Client: The target is a bacteriocin immunity protein from an unclassified Streptococcus.
Target sequence: MMNYEKMITDVLNDPEVKQNQQLHTLFSKSLSRYLKNHDRTEIAYLVNDISYYLILNNYIAPKIVLDFATKTQKELHRLRGLGSALDMLATSILGFVIKEKVK
Starting antibody, heavy chain (HC) and light chain (LC), each numbered straight along the chain as shown: VH: DVQLVESGGGLVQPGGSRKLSCSASGFTFSDSIMHWVRQAPEKGLEWVAYISPRSGFIYYADTVKGRFTISRDDPKNTLFLQMTSLRSEDTAMYYCVRYYYSSPNGLDMFWGQGTTLTVSS VL: DIVMTQATSSVPVTPGESVSISCRSSKSLVFSNGNTALYWFLQRPGQSPQLLIYRGSTRASGVPDRFSGSGSGTAFTLTISRLEAEDVGVYYCMQMYQFPRTFGAGTKLELK

This is the structural model for those sequences.
Amino acid sequence: MMNYEKMITDVLNDPEVKQNQQLHTLFSKSLSRYLKNHDRTEIAYLVNDISYYLILNNYIAPKIVLDFATKTQKELHRLRGLGSALDMLATSILGFVIKEKVK
Amino acid sequence: DVQLVESGGGLVQPGGSRKLSCSASGFTFSDSIMHWVRQAPEKGLEWVAYISPRSGFIYYADTVKGRFTISRDDPKNTLFLQMTSLRSEDTAMYYCVRYYYSSPNGLDMFWGQGTTLTVSS
Amino acid sequence: DIVMTQATSSVPVTPGESVSISCRSSKSLVFSNGNTALYWFLQRPGQSPQLLIYRGSTRASGVPDRFSGSGSGTAFTLTISRLEAEDVGVYYCMQMYQFPRTFGAGTKLELK
């Protein structure tokens, strides 16, 4: 099973993320909400928000953020019931960015 | 069919407040990034603000930052723009705009009919 | 902010002719993936703006093929072949390269 606390902490410590106030704030808030009850729905919301960030920021994000989203999306789809918290558009955007390696 | 219907405009005195509404139908509002764009007769089109689903990202034009608040009520399919400290330069037609991505390479934009705000003594 | 310039404010036109509208940006609108963040809108009298062209050259759904977009970098052109009377109105370019999104001042096509 994924250790989301560690994964998000690693994202927050990444130099590119530290320089990106929007992403750093997003991950910080998501971690705080997740730690209250370890609700994996918060992780699905984080993946969706990364996709909205991509739309708003020209499909460009730090590699560690893209890796987090890809890995987490696959895990949430594998887990019964959690895949439904992912937006269909978010799934399409992440697939597009990974395939095209947009930076 | 996508419909966006703005309301709440009208005449307001300088320094006053007004809340604009946009009722949405024909699409999944809760999954949409929504925008306000305004158009003044002499100044043309100006982007005002956006809000992403669950209010994850909100951003304002510098001309309205600190005075305007964008918000959404997803169960009611409604977008809002709360305006305070209104100035004569805020006089414009205000549009609710939906950006729709049918795919990462496909984009449609849907504009409401607009609601007119007039800020005058 | 990226400044969008439409140097021509008005163009008198006759149905059946071809007309071109220019737009320049203060910064290149081309992403590293080759996509161009330049968009064209038509606002007909009394109507809301309507998207015509996105990503520099792709027609939006339902837009006739007499509308075409071209250009790259910082210079862009919208071309209307065999202009029809319903094509009159104000044409705006807009960039979606960065926030804030910014528009040109518009170019009005009006019948002679």
All structures and binding outcomes discussed here are computed predictions; none has been measured in an experiment. The first round makes one substitution in the first LC loop, CDR-L1: LC Phe31→Leu. What does it do?

Consultant: Computed binding goes up, so Leu31 joins the template. Phe31 packs against the target's Asn58, and Leu31 keeps that contact. Elsewhere, HC Asn105 loses its packing on the target's Phe96. Asn58 is polar, so a large aromatic ring probably has little to gain there, and a smaller side chain can serve as well.

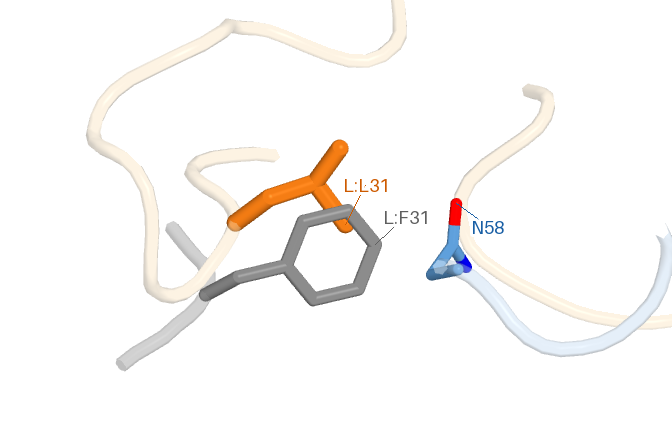
LC Phe31→Leu beside the target's Asn58, with the old side chain in gray, the new one in orange and target residues in blue. In every panel, a dashed line is a polar contact in that particular model; only those that persist from model to model count as bonds in the text.

Client: The next round pairs HC Arg54→Thr, in CDR-H2, with LC Tyr97→Leu, in CDR-L3. How does the pair fare?

Consultant: The modelled interaction gets much weaker, and the template stays as it was. Arg54's side chain hydrogen-bonds to the backbone of the target's Tyr45, packs on that residue and forms a salt bridge with Asp49. Thr54 keeps only a marginal contact with Asp49. LC residue 97 is at the fringe of Asn58 before and after. The likelier cause is the loss of a positive charge facing Asp49, though the two substitutions are not tested apart.

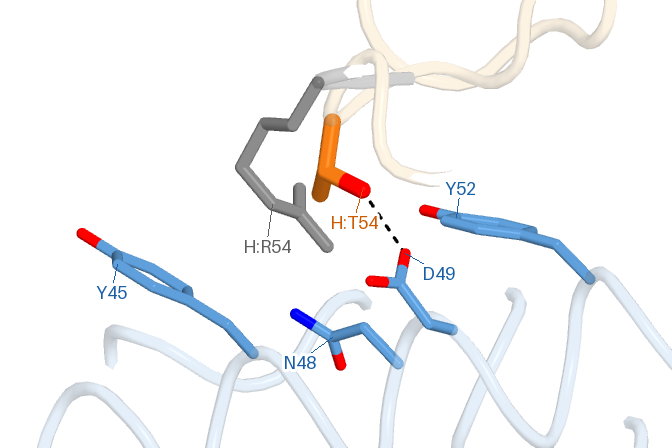
HC Arg54→Thr near the target's Tyr45, Asn48, Asp49 and Tyr52.

Client: What about the neighbouring CDR-H2 position, with HC Pro53→Phe?

Consultant: Computed binding drops sharply, and the substitution is not kept. Pro53 packs on the target's Tyr52; Phe53 loses that and only grazes Asp49. Arg54 also gives up its hydrogen bond to the Tyr45 backbone. HC Pro104 and Asn105 gain packing on Ser92 and Phe96, without making up the difference. The ring is probably too bulky for a spot that suits compact proline.

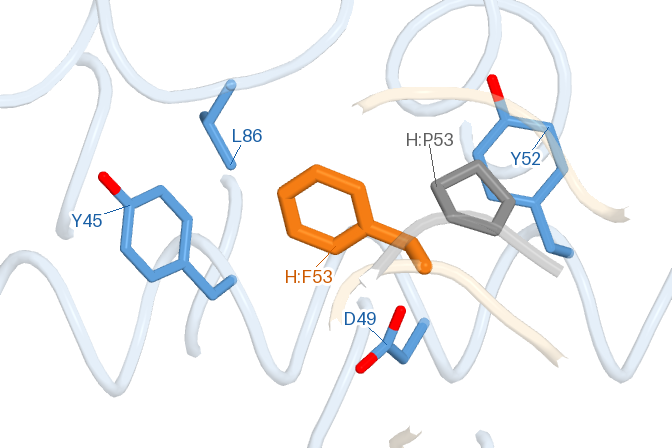
HC Pro53→Phe near the target's Tyr45, Asp49, Tyr52 and Leu86.

Client: Further along CDR-H2, the round substitutes HC Phe57→Ile. What is the result?

Consultant: Up goes the computed binding, and Ile57 enters the template beside LC Leu31. Phe57 spreads over the target's Gln22, Leu26, Asp49, Tyr53 and Leu56. Ile57 covers less, packing on Leu26, Tyr52 and Tyr53. Arg54 loses both its salt bridge with Asp49 and its hydrogen bond to the Tyr45 backbone, so a tally of contacts would not foretell this gain. One possible reason is that a smaller aliphatic side chain suits this largely hydrophobic and aromatic patch better than a broad ring that also lies against polar groups.

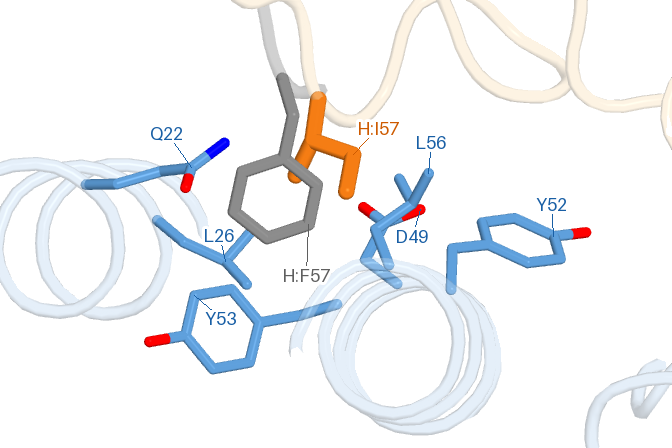
HC Phe57→Ile near the target's Gln22, Leu26, Asp49, Tyr52, Tyr53 and Leu56.

Client: Now two HC substitutions together: Ile33→Asn in CDR-H1 and Arg54→Leu in CDR-H2. Where does that leave the design?

Consultant: Far behind the template in predicted binding, so neither is carried on. Ile33 packs on the target's Tyr52 and Leu56, while Asn33 keeps only Tyr52. Leu54 still packs on Tyr45, as Arg54 does. The whole pose shifts: HC Tyr50 loses a hydrogen bond to Gln22, HC Ser52 loses Tyr52, and the backbone of LC Met96 loses its hydrogen bond to Asn58. HC Tyr59 gains contacts with Gln22 and Asn57. A polar side chain beside Leu56 is a plausible weakness, but the pair cannot be separated.

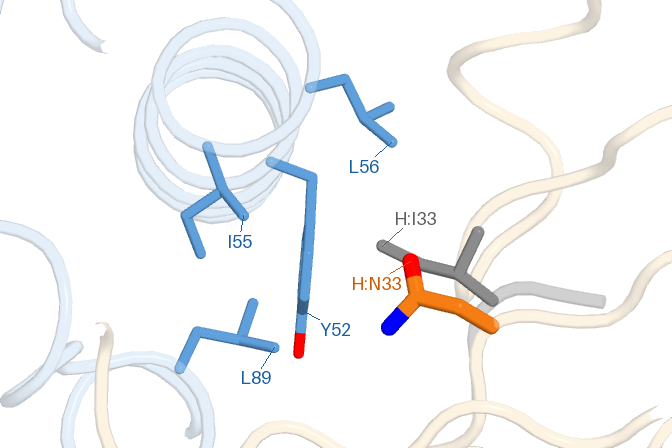
HC Ile33→Asn near the target's Tyr52, Ile55, Leu56 and Leu89.

Client: The next substitution is HC Gly56→Ser, again in CDR-H2. Does it matter?

Consultant: Computed binding is essentially unchanged, and the template keeps Gly56. The glycine sits at the margin of the target's Leu26 and Asp49; Ser56 makes a hydrogen bond to Asp49. HC Tyr99 and Tyr101 also pick up packing, on Ile55 and Tyr59. Against that, the backbone of HC Pro104 loses its hydrogen bond to Tyr59, and Arg54 comes near the target's Arg33, a like charge. These gains and losses may simply offset each other.

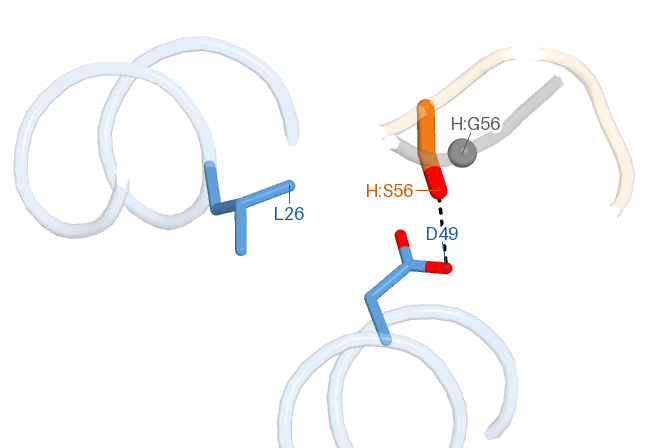
HC Gly56→Ser near the target's Leu26 and Asp49.

Client: One substitution in each chain follows: HC Tyr59→Phe, by the end of CDR-H2, and LC Arg101→Asn, in CDR-L3. What do they do together?

Consultant: They leave the predicted binding about level, so the template stands. Tyr59 lies at the edge of the target's Gln22, and Phe59 packs on it. Arg101's side chain hydrogen-bonds to the Leu56 backbone, whereas Asn101 has no lasting contact, perhaps because it is shorter. HC Ile58 gains a backbone hydrogen bond to Gln22, and HC Pro104 and Asn105 gain packing on Ser92 and Phe96. A loss at one position could be hidden by a gain at the other.

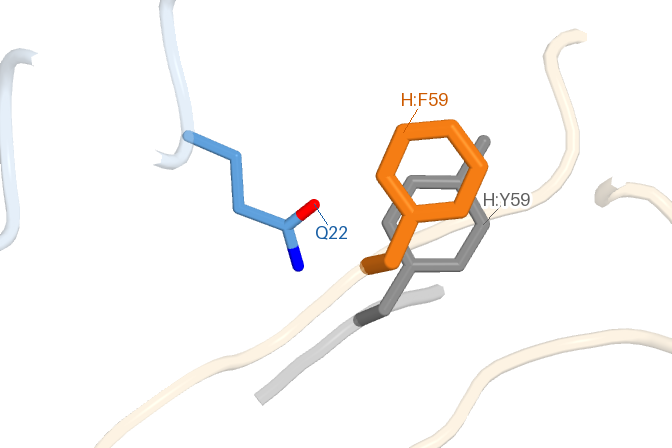
HC Tyr59→Phe near the target's Gln22.

Client: Next come HC Pro104→Phe, in CDR-H3, and LC Leu31→Gln. How does this round turn out?

Consultant: The modelled interaction weakens greatly, and both substitutions are dropped. Pro104 hydrogen-bonds through its backbone to the target's Tyr59 and packs on Ile93 and Phe96. Phe104 holds no steady contact. Gln31 still packs on Asn58, as Leu31 does. The pose moves, costing HC Ile57 its packing on Tyr52 and LC Met96 its backbone hydrogen bond to Asn58. The bulk of Phe104 is the more likely problem, but the round does not isolate it.

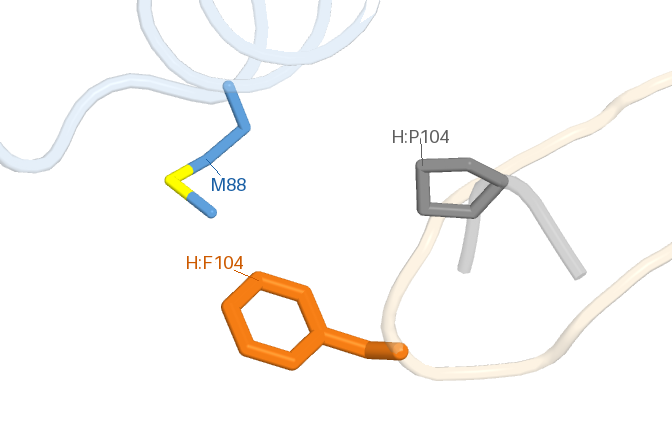
HC Pro104→Phe near the target's Met88, with the old binder laid onto the new pose.

Client: And HC Arg54→Glu combined with LC Leu31→Phe?

Consultant: Predicted binding falls a long way, and the template is untouched. In the template, Arg54 packs on the target's Tyr45 and Leu31 on Asn58. The variant's placement on the target is too uncertain to read new contacts from, so they cannot explain the drop. Glu54 does put a negative charge in a region containing Asp49, and repulsion is a reasonable suspicion. Returning Phe to LC 31 may contribute too.

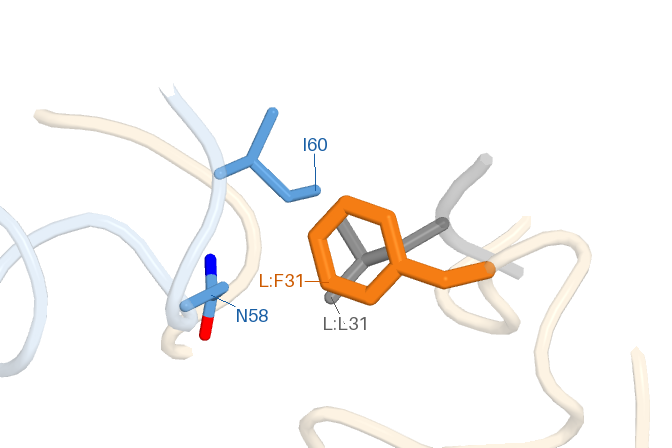
LC Leu31→Phe near the target's Asn58 and Ile60, with the variant laid onto the earlier design's pose.

Client: Back to CDR-H1 for a single substitution, HC Ile33→Val. Any effect?

Consultant: Practically none: computed binding holds steady, and Ile33 stays in the template. Val33 packs on the target's Tyr52 and Leu56, just as Ile33 does. HC Asp31 gains packing on Leu86 and HC Tyr59 on Gln22. Valine is slightly smaller but equally nonpolar, which probably explains why the exchange is tolerated.

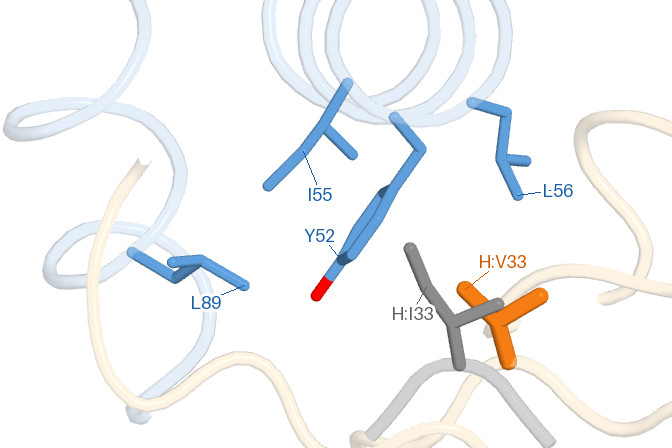
HC Ile33→Val near the target's Tyr52, Ile55, Leu56 and Leu89.

Client: HC Pro53→Phe returns, this time on a template that carries Ile57. What happens here?

Consultant: Computed binding again goes down steeply, and Pro53 remains. This time Phe53 does keep the packing on the target's Tyr52, and HC Tyr59 gains packing on Gln22. The listed contacts therefore do not account for the drop. Excess bulk is still a reading that fits both attempts.

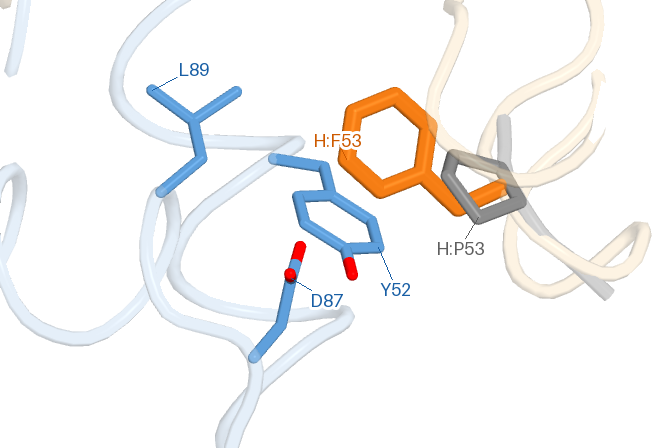
HC Pro53→Phe near the target's Tyr52, Asp87 and Leu89.

Client: CDR-H3 gets another substitution at a familiar position, HC Pro104→Ile. How does it compare with the template?

Consultant: It is predicted to bind less well, so Pro104 stays. Ile104 has no steady contact, losing the backbone hydrogen bond to the target's Tyr59 and the packing on Ile93 and Phe96. HC Tyr101 and Ser103 move onto Phe96, and LC Arg55 forms a salt bridge with Glu100, yet these do not compensate. Isoleucine is nonpolar too, so greasiness alone seems not to be enough here.

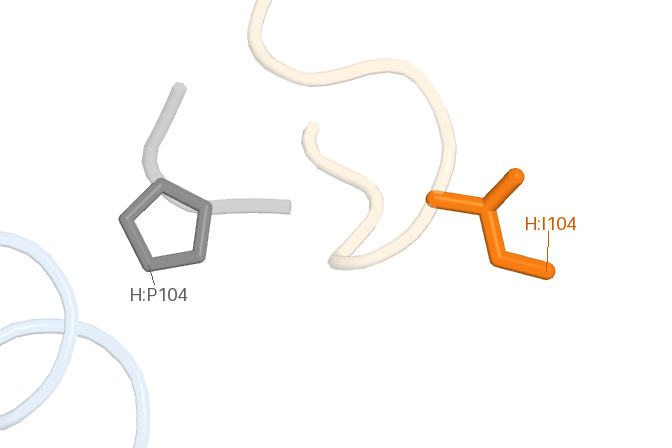
HC Pro104→Ile, with the old binder laid onto the new pose and no target residue close enough to be drawn.

Client: On the light chain, the round tries LC Tyr39→Asn in CDR-L1. What changes?

Consultant: Nothing of note; the modelled interaction is about as strong as before, and Tyr39 stays. Neither Tyr39 nor Asn39 makes a steady contact with the target, which probably explains the indifference.

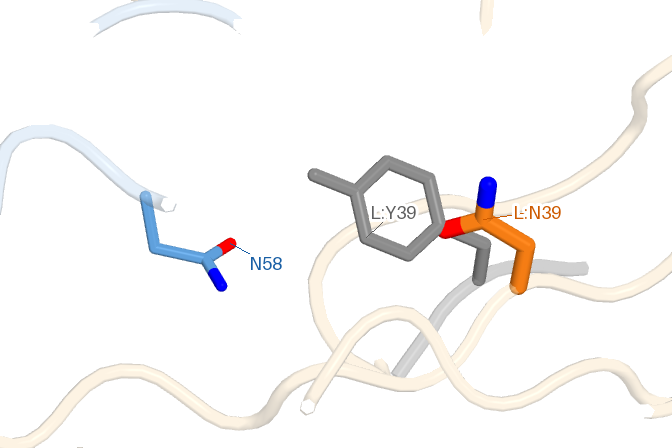
LC Tyr39→Asn near the target's Asn58.

Client: Two HC substitutions arrive together: Tyr50→Leu in CDR-H2 and Met109→Ile in CDR-H3. What is their combined effect?

Consultant: Together they raise the computed binding, and both enter the template. Tyr50 hydrogen-bonds to the target's Gln22 and packs on Leu56; Leu50 keeps only the packing. HC Tyr59 now packs on Gln22 and hydrogen-bonds to Asn57. A drawback is that HC Asp31 lies near Asp87, a like charge. Residue 109 has no steady contact in either form. Leucine against Leu56 is a sensible nonpolar match, but the credit cannot be divided between the two.

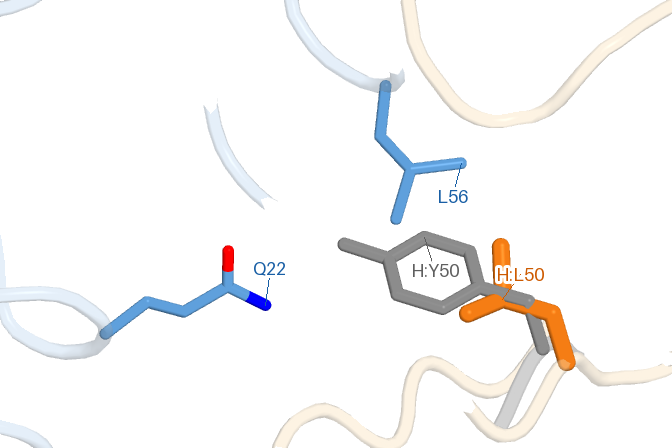
HC Tyr50→Leu near the target's Gln22 and Leu56.

Client: On that updated template, HC Ile33→Leu is joined by HC Tyr101→Trp in CDR-H3. Better or worse?

Consultant: Worse: predicted binding goes down, and neither is adopted. Leu33 still packs on the target's Tyr52 and Leu56. Trp101 keeps Ile55 but loses Leu89, and its larger ring system may fit less well. Meanwhile Arg54 regains a salt bridge with Asp49, Asp31 gains a backbone hydrogen bond to Tyr52, and the like-charge approach to Asp87 disappears. Those apparent improvements do not rescue the pair.

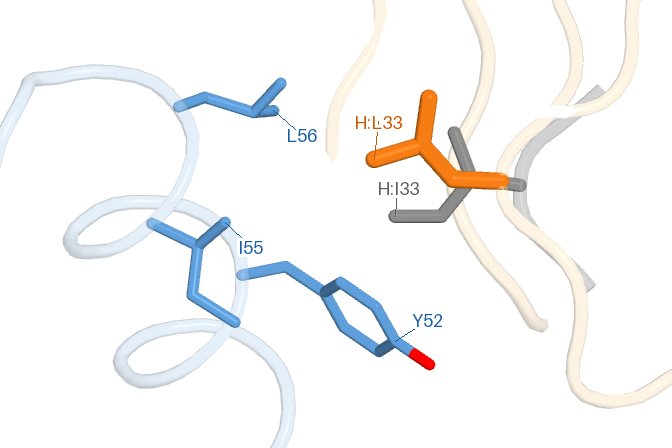
HC Ile33→Leu near the target's Tyr52, Ile55 and Leu56.

Client: What of HC Ile33→Val with HC Arg54→Gly?

Consultant: The pair comes out level with the template in computed binding, and the template is retained. Val33 keeps the target's Tyr52 but loses Leu56. Gly54 has no steady contact, where Arg54 packs on Tyr45. HC Ile57 exchanges Tyr52 for Asp49. In this template Arg54 has no salt bridge with Asp49, so removing it may cost little.

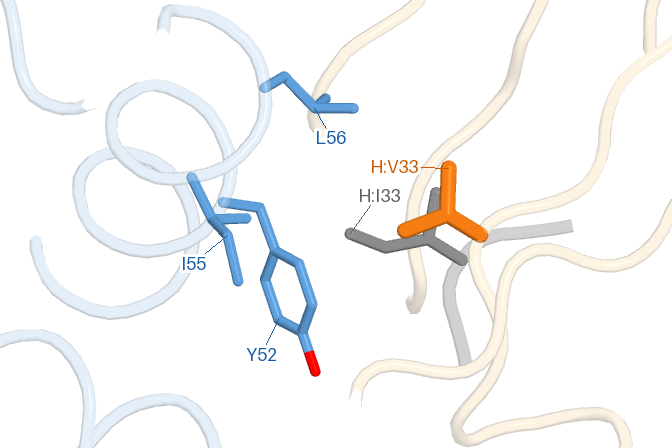
HC Ile33→Val near the target's Tyr52, Ile55 and Leu56.

Client: One more CDR-H2 substitution to consider, HC Ser52→Lys. What does it do?

Consultant: It weakens the modelled interaction severely, and Ser52 stays. Lys52 still packs on the target's Tyr52 and even adds a salt bridge with Asp49. However, HC Tyr101 loses Leu89, and the backbone of LC Tyr97 loses a hydrogen bond to Asn58. A long, charged side chain may disturb its surroundings more than the new salt bridge repays.

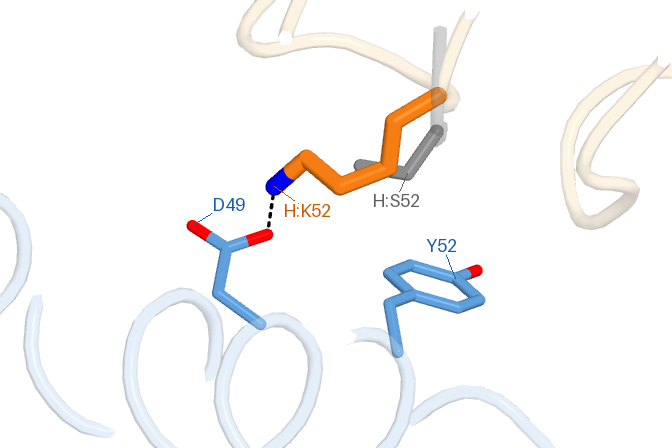
HC Ser52→Lys near the target's Asp49 and Tyr52.

Client: Which design is the overall best, then?

Consultant: The template carrying LC Phe31→Leu, HC Phe57→Ile, HC Tyr50→Leu and HC Met109→Ile. Its computed binding is far better than the starting antibody's.
Best design, HC and LC: VH: DVQLVESGGGLVQPGGSRKLSCSASGFTFSDSIMHWVRQAPEKGLEWVALISPRSGIIYYADTVKGRFTISRDDPKNTLFLQMTSLRSEDTAMYYCVRYYYSSPNGLDIFWGQGTTLTVSS VL: DIVMTQATSSVPVTPGESVSISCRSSKSLVLSNGNTALYWFLQRPGQSPQLLIYRGSTRASGVPDRFSGSGSGTAFTLTISRLEAEDVGVYYCMQMYQFPRTFGAGTKLELK

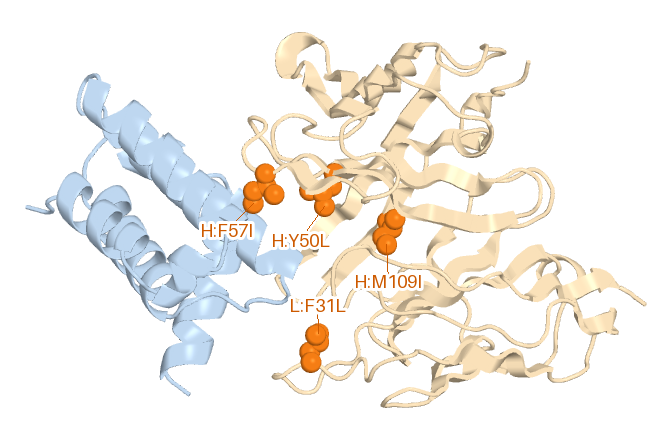
The whole final complex, with the target in pale blue, the binder in pale orange and the side chains that differ from the start as orange spheres.

Client: What does this target want from a binder?

Consultant: The predictions favor modest nonpolar side chains over the helical patch around the target's Tyr52, Tyr53 and Leu56. HC 57 does better with Ile than Phe. HC 33 accepts Ile or Val; Asn and Leu appear only in weaker pairs, so their own effects are unsettled. Leu at HC 50 looks favorable, with the doubt that it arrives alongside Ile109.

Compact residues are favored at two HC positions: Pro53, where Phe fails twice in the predictions, and Pro104, where Ile is worse and Phe belongs to a much weaker pair. Ser52 is best left small and uncharged, judging by Lys. HC Tyr101 reaches Ile55 and Leu89, and Trp there has only been seen in a weaker pair.

At the light-chain edge, Leu31 suits Asn58 better than Phe in the direct comparison, while backbone hydrogen bonds from LC Met96 and Tyr97 also reach Asn58.

HC 54 depends on context. Thr, Leu and Glu all occur in much weaker pairs, yet Gly, paired with Val33, costs nothing once the salt bridge is absent. Avoid a negative charge near Asp49 as a precaution, and do not assume that a new salt bridge there improves predicted binding: Lys52 makes one and still loses heavily.